# Tuning a nanobody against a RelE/ParE family toxin

The target, a type II toxin-antitoxin system toxin from a Terriglobia bacterium: MSRYSVSPQAVDDLFEIWRLIARDDEEVADRVESEFYELFDTLGRMPGLGHQRSDLTRNKVLFFPLYSYLIVYQPGVNPIRIVTIIHGRRNVKRVLKERL

The starting nanobody: QVQLQESGGGLVQSGGSLRLSCAASRNFSGGLPMGWYRQAPGNQRELVASISLNGKTYYVDSVKGRFTISRDIAENTVYLQMNSLNPEDTAVYYCKGRDIRGSGLRRYWGKGTQVTVSS

Modelled complex:
């Protein structure tokens, strides 16, 4: 039924994001969490919305930004798969080697 | 709709232990984090512990080493083992769950279970 699946790694990434925001304001943390899932549904409806980053990885994934984060997903499966979410300030290429 | 039911609260002496359970009625969110929160009178509700499907856990500093969260995915149940309790742990304990229904994220709270720790 859902247009997307969320990998265990991405679930953990989302919880970390939620927890960091919730230290200041749990309602904001919940809203941001909901925005991620709403965006996942949008990507499931339109899998091509993200963009390739061959400079970051050879894997068949697309990237889509939300706030300071990059959503990494596999568009070529049904439902699409949310693989990981990475803070843009990190070394994204290195993180992807560990997670892809 | 998922309903969450907490149990296992009660009155216990300082230094004692309690085990809380949170059973989900159906459609348990197997991959999404579940957690325990608590609220003492006059305070905001605070996260105490959470657990993901792959067993990754988080604890607030005040309970680390004393509390253990676990889950039984097959039974749709999350547990909180509370050891070395002290009066500061007195609160209503709530279970929170998350579920994806259709395209959206939904959040569910239990009704709470009282934990009272006497000196």
């Amino acid at each position: 039924m859902s247009r997307y699946s969320v990998s265990p790694q991405a679930v953990d990434d989302l919880f970390e994001i939620w927890r960091l925001i919730a230290r200041d304001d749990e309602e904001v943390a919940d809203r941001v969490e909901s925005e991620f899932y709403e965006l996942f549904d949008t990507l499931g409806r339109m899998p091509g919305l993200g963009h390739q980053r061959s400079d970051l990885t050879r894997n068949k994934v697309l990237f889509f930004p939300l706030y300071s984060y990059l959503i990494v997903y596999q568009p070529g499966v049904n439902p699409i798969r949310i693989v990981t979410i990475i803070h843009g300030r990190r070394n994204v290429k290195r993180v992807l080697k560990e997670r892809l | 709709q998922v309903q969450l039911q907490e149990s296992g609260g009660g009155l216990v002496q300082s230094g004692g232990s309690l085990r809380l359970s949170c059973a989900a009625s159906r459609n348990f969110s197997g991959g999404l984090p579940m957690g325990w929160y608590r609220q003492a009178p006059g305070n905001q509700r605070e996260l105490v512990a959470s657990i993901s499907l792959n067993g990754k856990t988080y604890y607030v500093d005040s309970v680390k080493g004393r509390f253990t969260i676990s889950r039984d995915i097959a039974e749709n149940t999350v547990y909180l083992q509370m050891n070395s309790l002290n009066p500061e742990d007195t609160a209503v304990y709530y279970c929170k769950g998350r579920d994806i229904r259709g395209s959206g994220l939904r959040r569910y709270w239990g009704k709470g279970t009282q934990v009272t720790v006497s000196s």

The target site is mostly helical. It mixes nonpolar and aromatic residues (P8, V11, F15, W18, Y37) with acidic ones (D12, E16, E26, D30, E33, D41).

All structures and verdicts here come from computed predictions, not measured affinities. Residues are numbered sequentially along each chain, without an antibody numbering scheme. Every swap is in the binder and is judged against the working design, the best so far.

## Round 1

Problem: In CDR2, K56 only grazes target D12. What does K56->N do?

Solution: The swap is predicted to be harmless and is not kept. Asparagine brushes target D12 and F15, so the positive charge seems dispensable here.

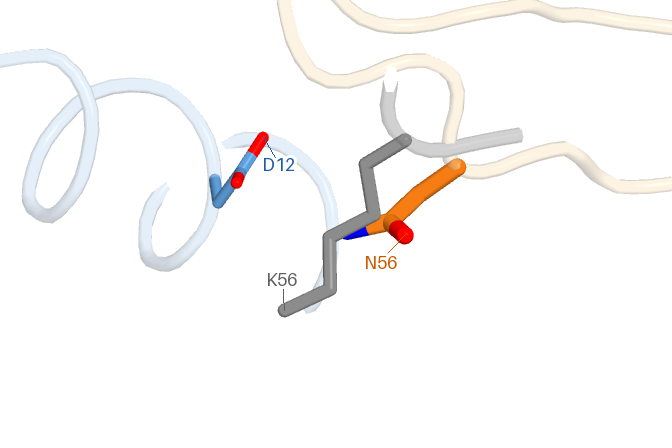
K56->N near target D12, with the old side chain gray, the new one orange and target residues blue. These views use one predicted model apiece and draw its polar contacts as dashes; the description keeps to bonds found in a majority of the models.

## Round 2

Problem: N54 in CDR2 hydrogen-bonds to target D12. How does N54->G fare?

Solution: Predicted affinity increases, making this the working design. Glycine hardly reaches target D12, while binder S50 gains contact with target W18. The asparagine's bond may not have repaid the cost of shedding water from its polar group.

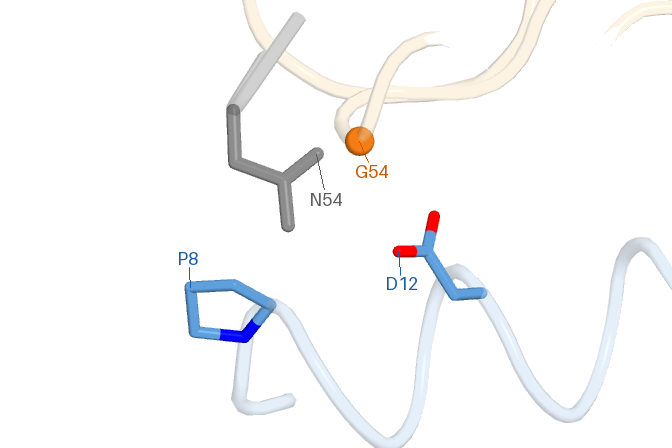
N54->G beside target P8 and D12.

## Round 3

Problem: G30 in CDR1 has no lasting target contact, and G54 skims target D12. What follows from G30->S with G54->L?

Solution: The pair is predicted to strengthen binding, and both are kept. S30 stays off the target. L54 lies against target P8 and D12, and the backbones of binder L53 and L54 bond to D12, although binder K56 loses its salt bridge to target E16. Leucine's nonpolar contact is a plausible cause, but the swaps are not separated.

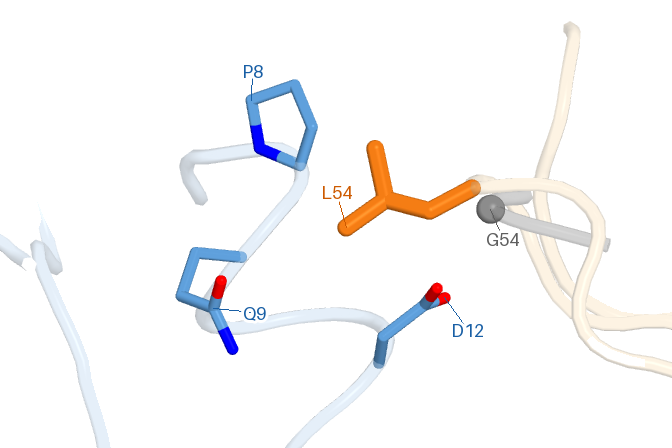
G54->L beside target P8, Q9 and D12.

## Round 4

Problem: P33 in CDR1 rests against target V11 and F15. What about P33->R?

Solution: This is predicted to be harmful and is dropped. Arginine meets target W18 and forms a salt bridge with target E33, but the pose shifts, and binder L32, S50 and S52 lose their holds on target V11, F15 and D12. A long, charged side chain probably cannot use proline's nonpolar seat.

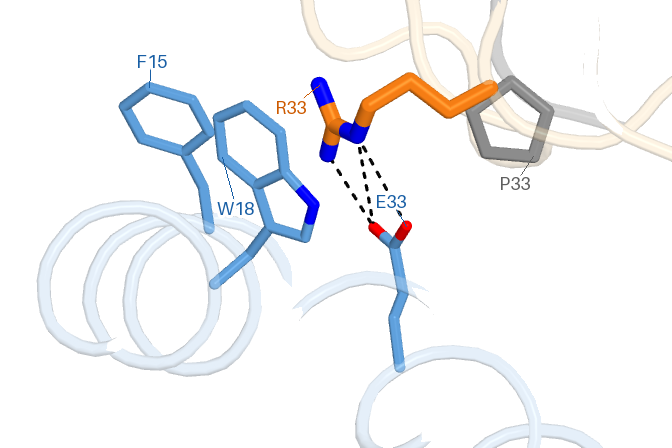
P33->R with target F15, W18 and E33, the old binder overlaid on the new pose.

## Round 5

Problem: L53 in CDR2 touches target P8 and V11, and its backbone bonds to target D12. What does L53->G do?

Solution: Predicted affinity increases, and G53 joins the working design. The backbone bond survives while the side-chain contacts vanish. The contacts do not explain the gain, though glycine may let the loop turn with less strain.

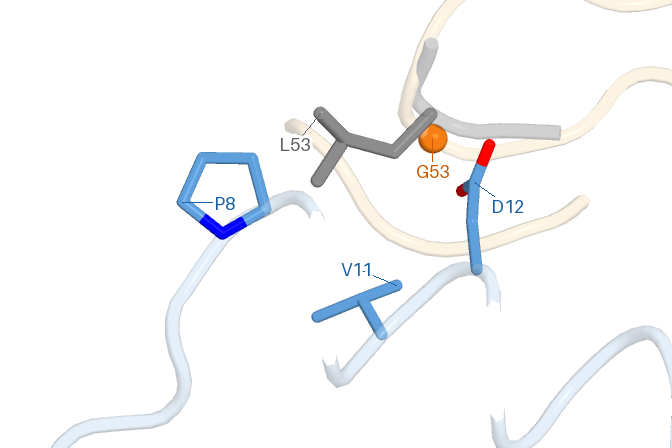
L53->G near target P8, V11 and D12.

## Round 6

Problem: S50 in CDR2 sits against target F15. How does S50->G fare?

Solution: It is predicted to weaken binding greatly and is discarded. Glycine scarcely reaches F15, and binder Y58 loses its hydrogen bond to target E16. Even serine's small side chain apparently fills useful space beside the ring.

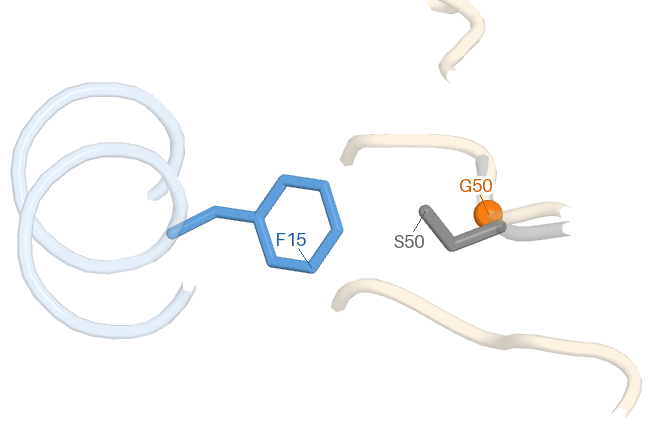
S50->G beside target F15.

## Round 7

Problem: S52 in CDR2 bonds to target D12 and touches F15. R107 in CDR3 forms salt bridges with target D30 and E33 and hydrogen bonds with S34 and the D30 backbone. What do S52->T and R107->K do together?

Solution: Predicted affinity decreases sharply, so neither is kept. T52 retains serine's contacts, but the backbones of binder G53 and L54 release target D12. K107 keeps the salt bridges and loses target S34. Either swap could be responsible.

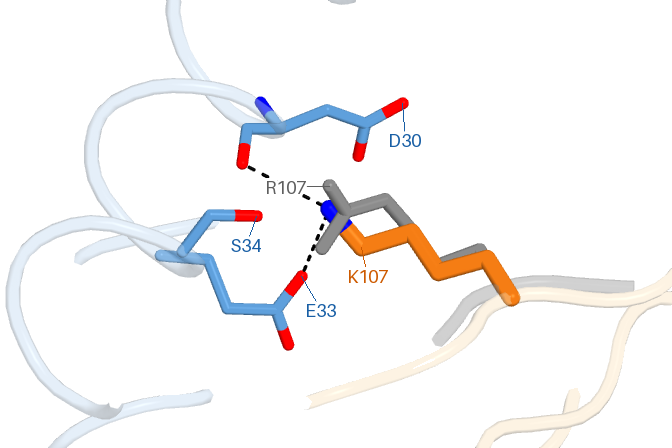
R107->K with target D30, E33 and S34.

## Round 8

Problem: L32 in CDR1 leans on target V11, and G104 in CDR3 grazes target Y4. What comes of L32->G with G104->L?

Solution: The pair is predicted to be very harmful and is dropped. G32 makes only faint contact with V11, L104 finds no steady partner, and binder Y58 and R98 leave target F15. Lost nonpolar contact and a stiffer CDR3 are both possible causes.

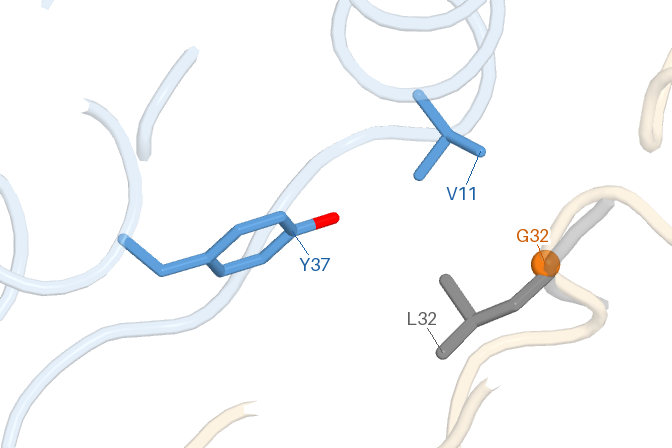
L32->G near target V11 and Y37.

## Round 9

Problem: S103 in CDR3 touches target D41 and bonds through its backbone to target Y4, while R107 engages target D30, E33 and S34. What about S103->R with R107->K?

Solution: Predicted affinity holds about level, and the working design stands. R103 reproduces serine's contacts, and K107 keeps the salt bridges without the S34 bond. Unless the swaps offset each other, positive charge seems sufficient at 107, which casts suspicion on T52 in round 7.

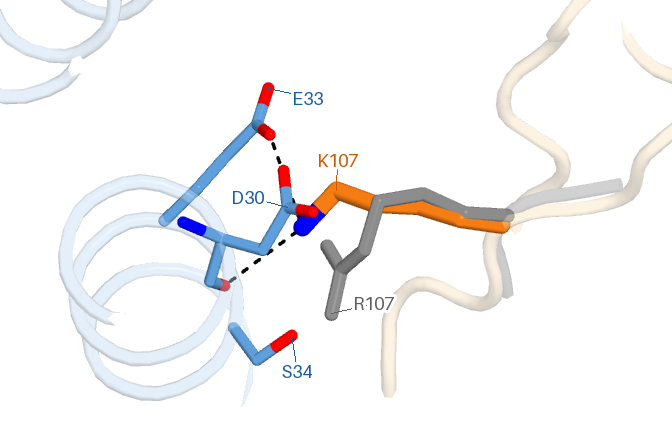
R107->K beside target D30, E33 and S34.

## Round 10

Problem: L105 in CDR3 lies against target E33 and Y37. What does L105->W do?

Solution: The swap is predicted to weaken binding and is not kept. Tryptophan retains those partners and adds a hydrogen bond to target S34, but binder S103 loses target Y4 and D41. The large ring may fit only by displacing the loop.

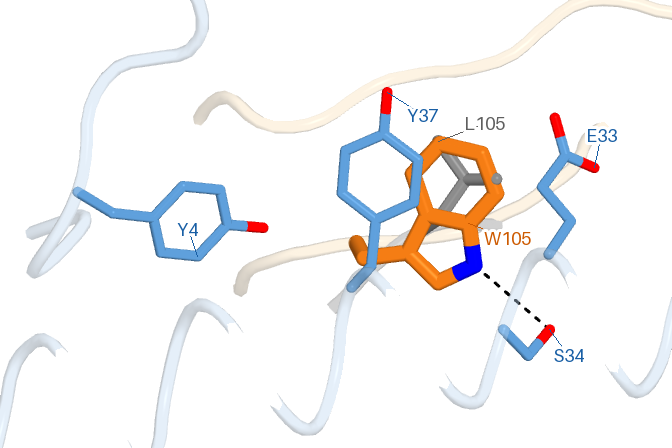
L105->W among target Y4, E33, S34 and Y37.

## Round 11

Problem: S52 bonds to target D12 and touches F15. How does S52->T fare alone?

Solution: Predicted affinity decreases, though less than in round 7, and serine stays. Threonine makes the same contacts, yet the backbone bond from binder L54 to D12 disappears again. The extra methyl group probably crowds this tight turn.

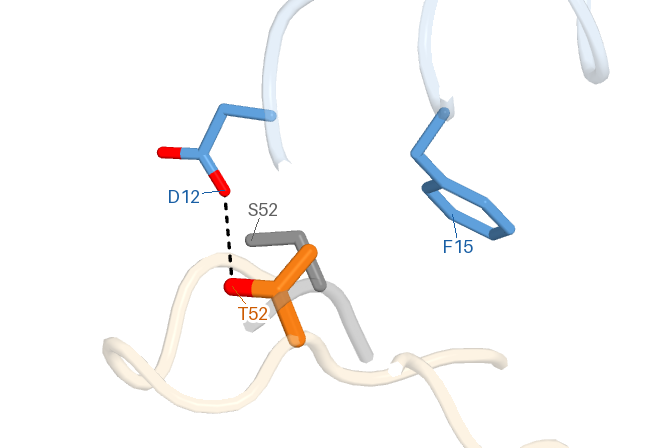
S52->T with target D12 and F15.

## Round 12

Problem: L54 contacts target P8 and D12, and its backbone bonds to D12. What follows from L54->N?

Solution: Restoring the starting residue is predicted to be very harmful, so leucine stays. Asparagine bonds to D12 but leaves P8, and binder G53 loses its own backbone bond to D12. Together with round 2, this suggests that the position suits a nonpolar side chain, with the backbone handling D12.

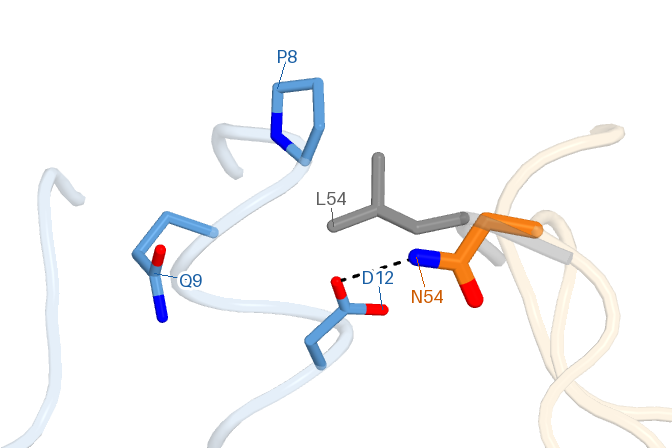
L54->N beside target P8, Q9 and D12.

## Round 13

Problem: S103 touches target D41, with a backbone bond to target Y4. What about S103->L?

Solution: It is predicted to be harmless, leaving the working design unchanged. Leucine keeps the D41 contact without the Y4 bond, so that bond appears to contribute little.

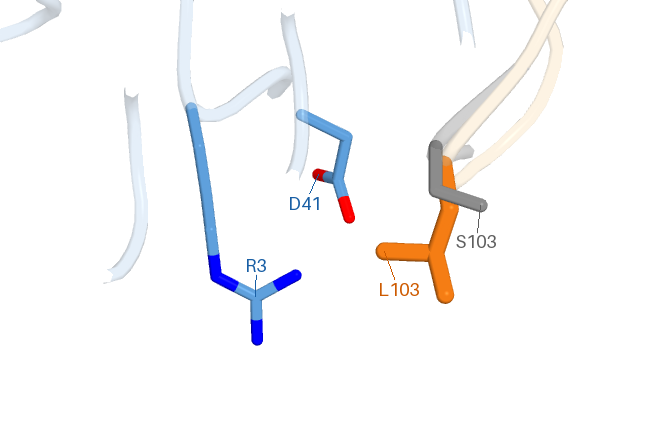
S103->L near target R3 and D41.

## Round 14

Problem: G102 in CDR3 just brushes target S2. What does G102->A do?

Solution: Predicted affinity is about the same, and glycine stays. Alanine has no steady partner, and binder S103 lets go of target Y4 and D41. This part of the loop seems peripheral.

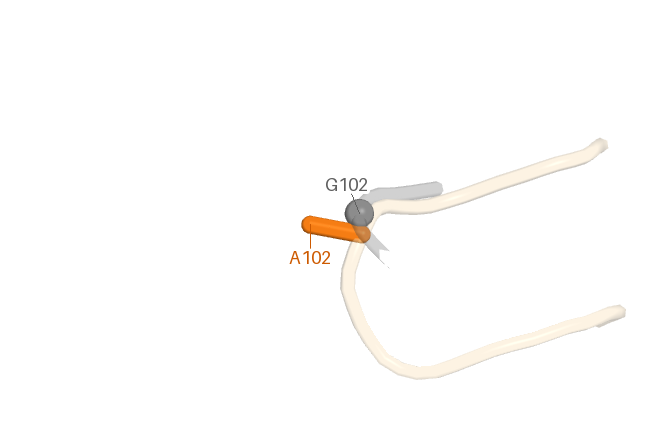
G102->A, with no target residue near enough to draw.

## Round 15

Problem: S103 meets target Y4 and D41. How does S103->V fare?

Solution: Valine is predicted to be harmless but is not adopted. It keeps the backbone bond to Y4 and the contact with D41. With serine, arginine, leucine and valine all tolerated, side-chain chemistry probably matters little here.

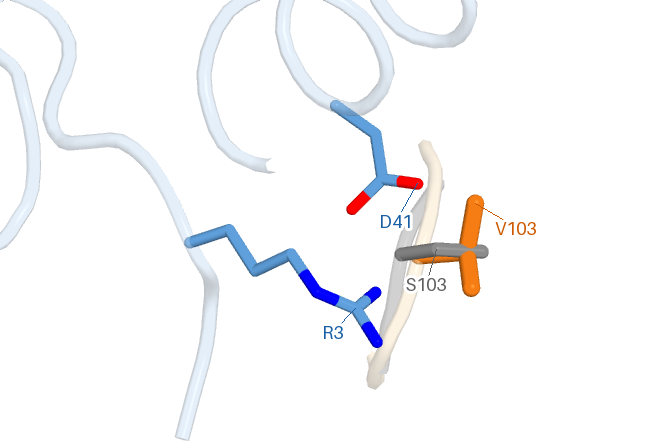
S103->V near target R3 and D41.

## Round 16

Problem: G31 in CDR1 skims target V11, and G104 skims target Y4. What comes of G31->A with G104->D?

Solution: Together they are predicted to weaken binding, and both are dropped. A31 still only grazes V11, and D104 has no lasting partner. Binder L32 and P33 lose V11, and binder G53 loses its bond to target D12. Either glycine may be needed for loop shape.

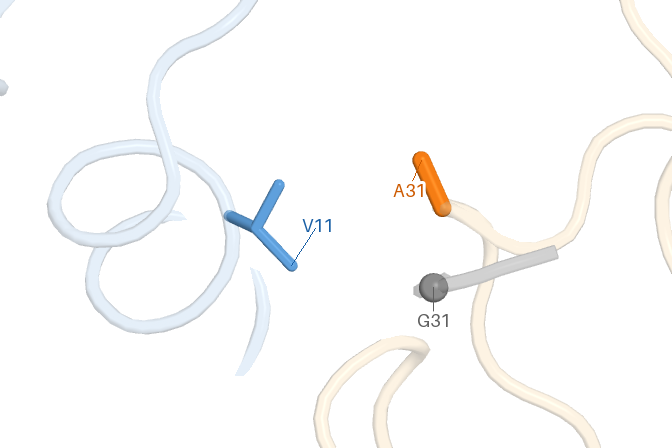
G31->A beside target V11.

## Round 17

Problem: P33 rests against target V11 and F15, and L105 against target E33 and Y37. What do P33->A and L105->F do together?

Solution: Predicted affinity decreases steeply, and neither is kept. The complex cannot be modelled reliably, so there are no contacts to interpret. Both positions resisted earlier changes, but blame cannot be assigned.

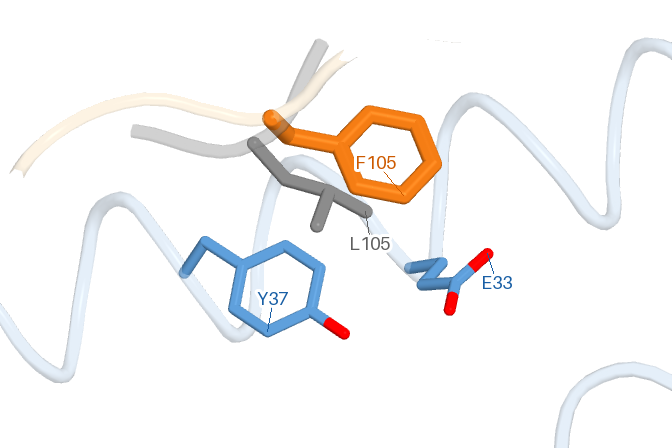
L105->F with target E33 and Y37.

## Round 18

Problem: L105 contacts target E33 and Y37. What about L105->P?

Solution: The swap is predicted to weaken binding greatly and is discarded. Proline keeps Y37 but loses E33, and binder S103 leaves target D41. Its short ring and constrained backbone probably fit poorly where leucine spans both partners.

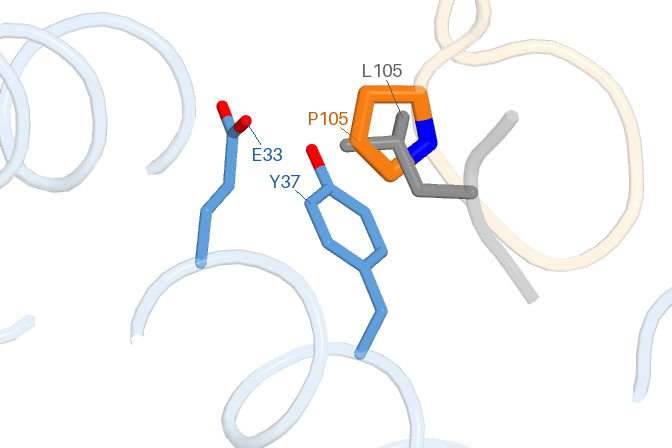
L105->P with target E33 and Y37.

## What the predictions favor

The best design, from round 5, carries G30->S, L53->G and N54->L: QVQLQESGGGLVQSGGSLRLSCAASRNFSSGLPMGWYRQAPGNQRELVASISGLGKTYYVDSVKGRFTISRDIAENTVYLQMNSLNPEDTAVYYCKGRDIRGSGLRRYWGKGTQVTVSS

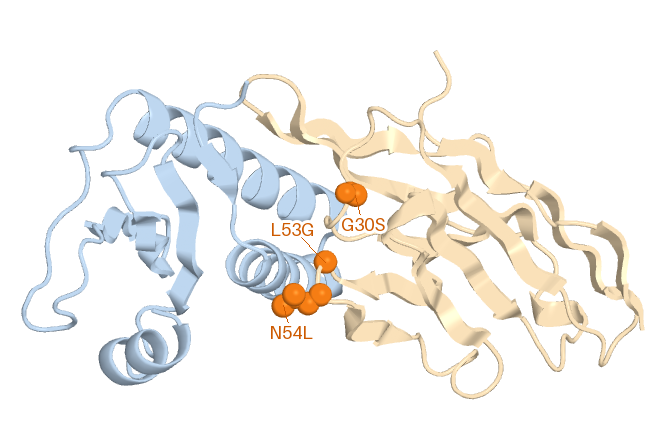
The final complex, with the target pale blue, the binder pale orange and side chains that differ from the start as orange spheres.

This design has a confidently modelled interface and is predicted to bind far more strongly than the start.

Around target P8, V11 and F15, the predictions favor a close, largely nonpolar fit from binder P33, S50 and L54, with L32 and Y58 alongside. Target D12 is best met by a compact turn: serine at 52, glycine at 53, and backbone hydrogen bonds from 53 and 54.

Target E26, D30 and E33 pair with the positive side chains of binder K96, R98 and R107. Of these, only 107 was varied, and lysine appears acceptable there. Against target E33 and Y37, leucine at binder 105 is preferred to both a bulky tryptophan and a rigid proline. Binder positions 56, 102 and 103 tolerate the changes tried.

The predictions argue against arginine at binder 33, glycine at 50, threonine at 52 and asparagine at 54. Replacing G104 also calls for caution, although it was never tested alone. Across these rounds, an added hydrogen bond or salt bridge does not appear to make up for disturbing the fit of the loops.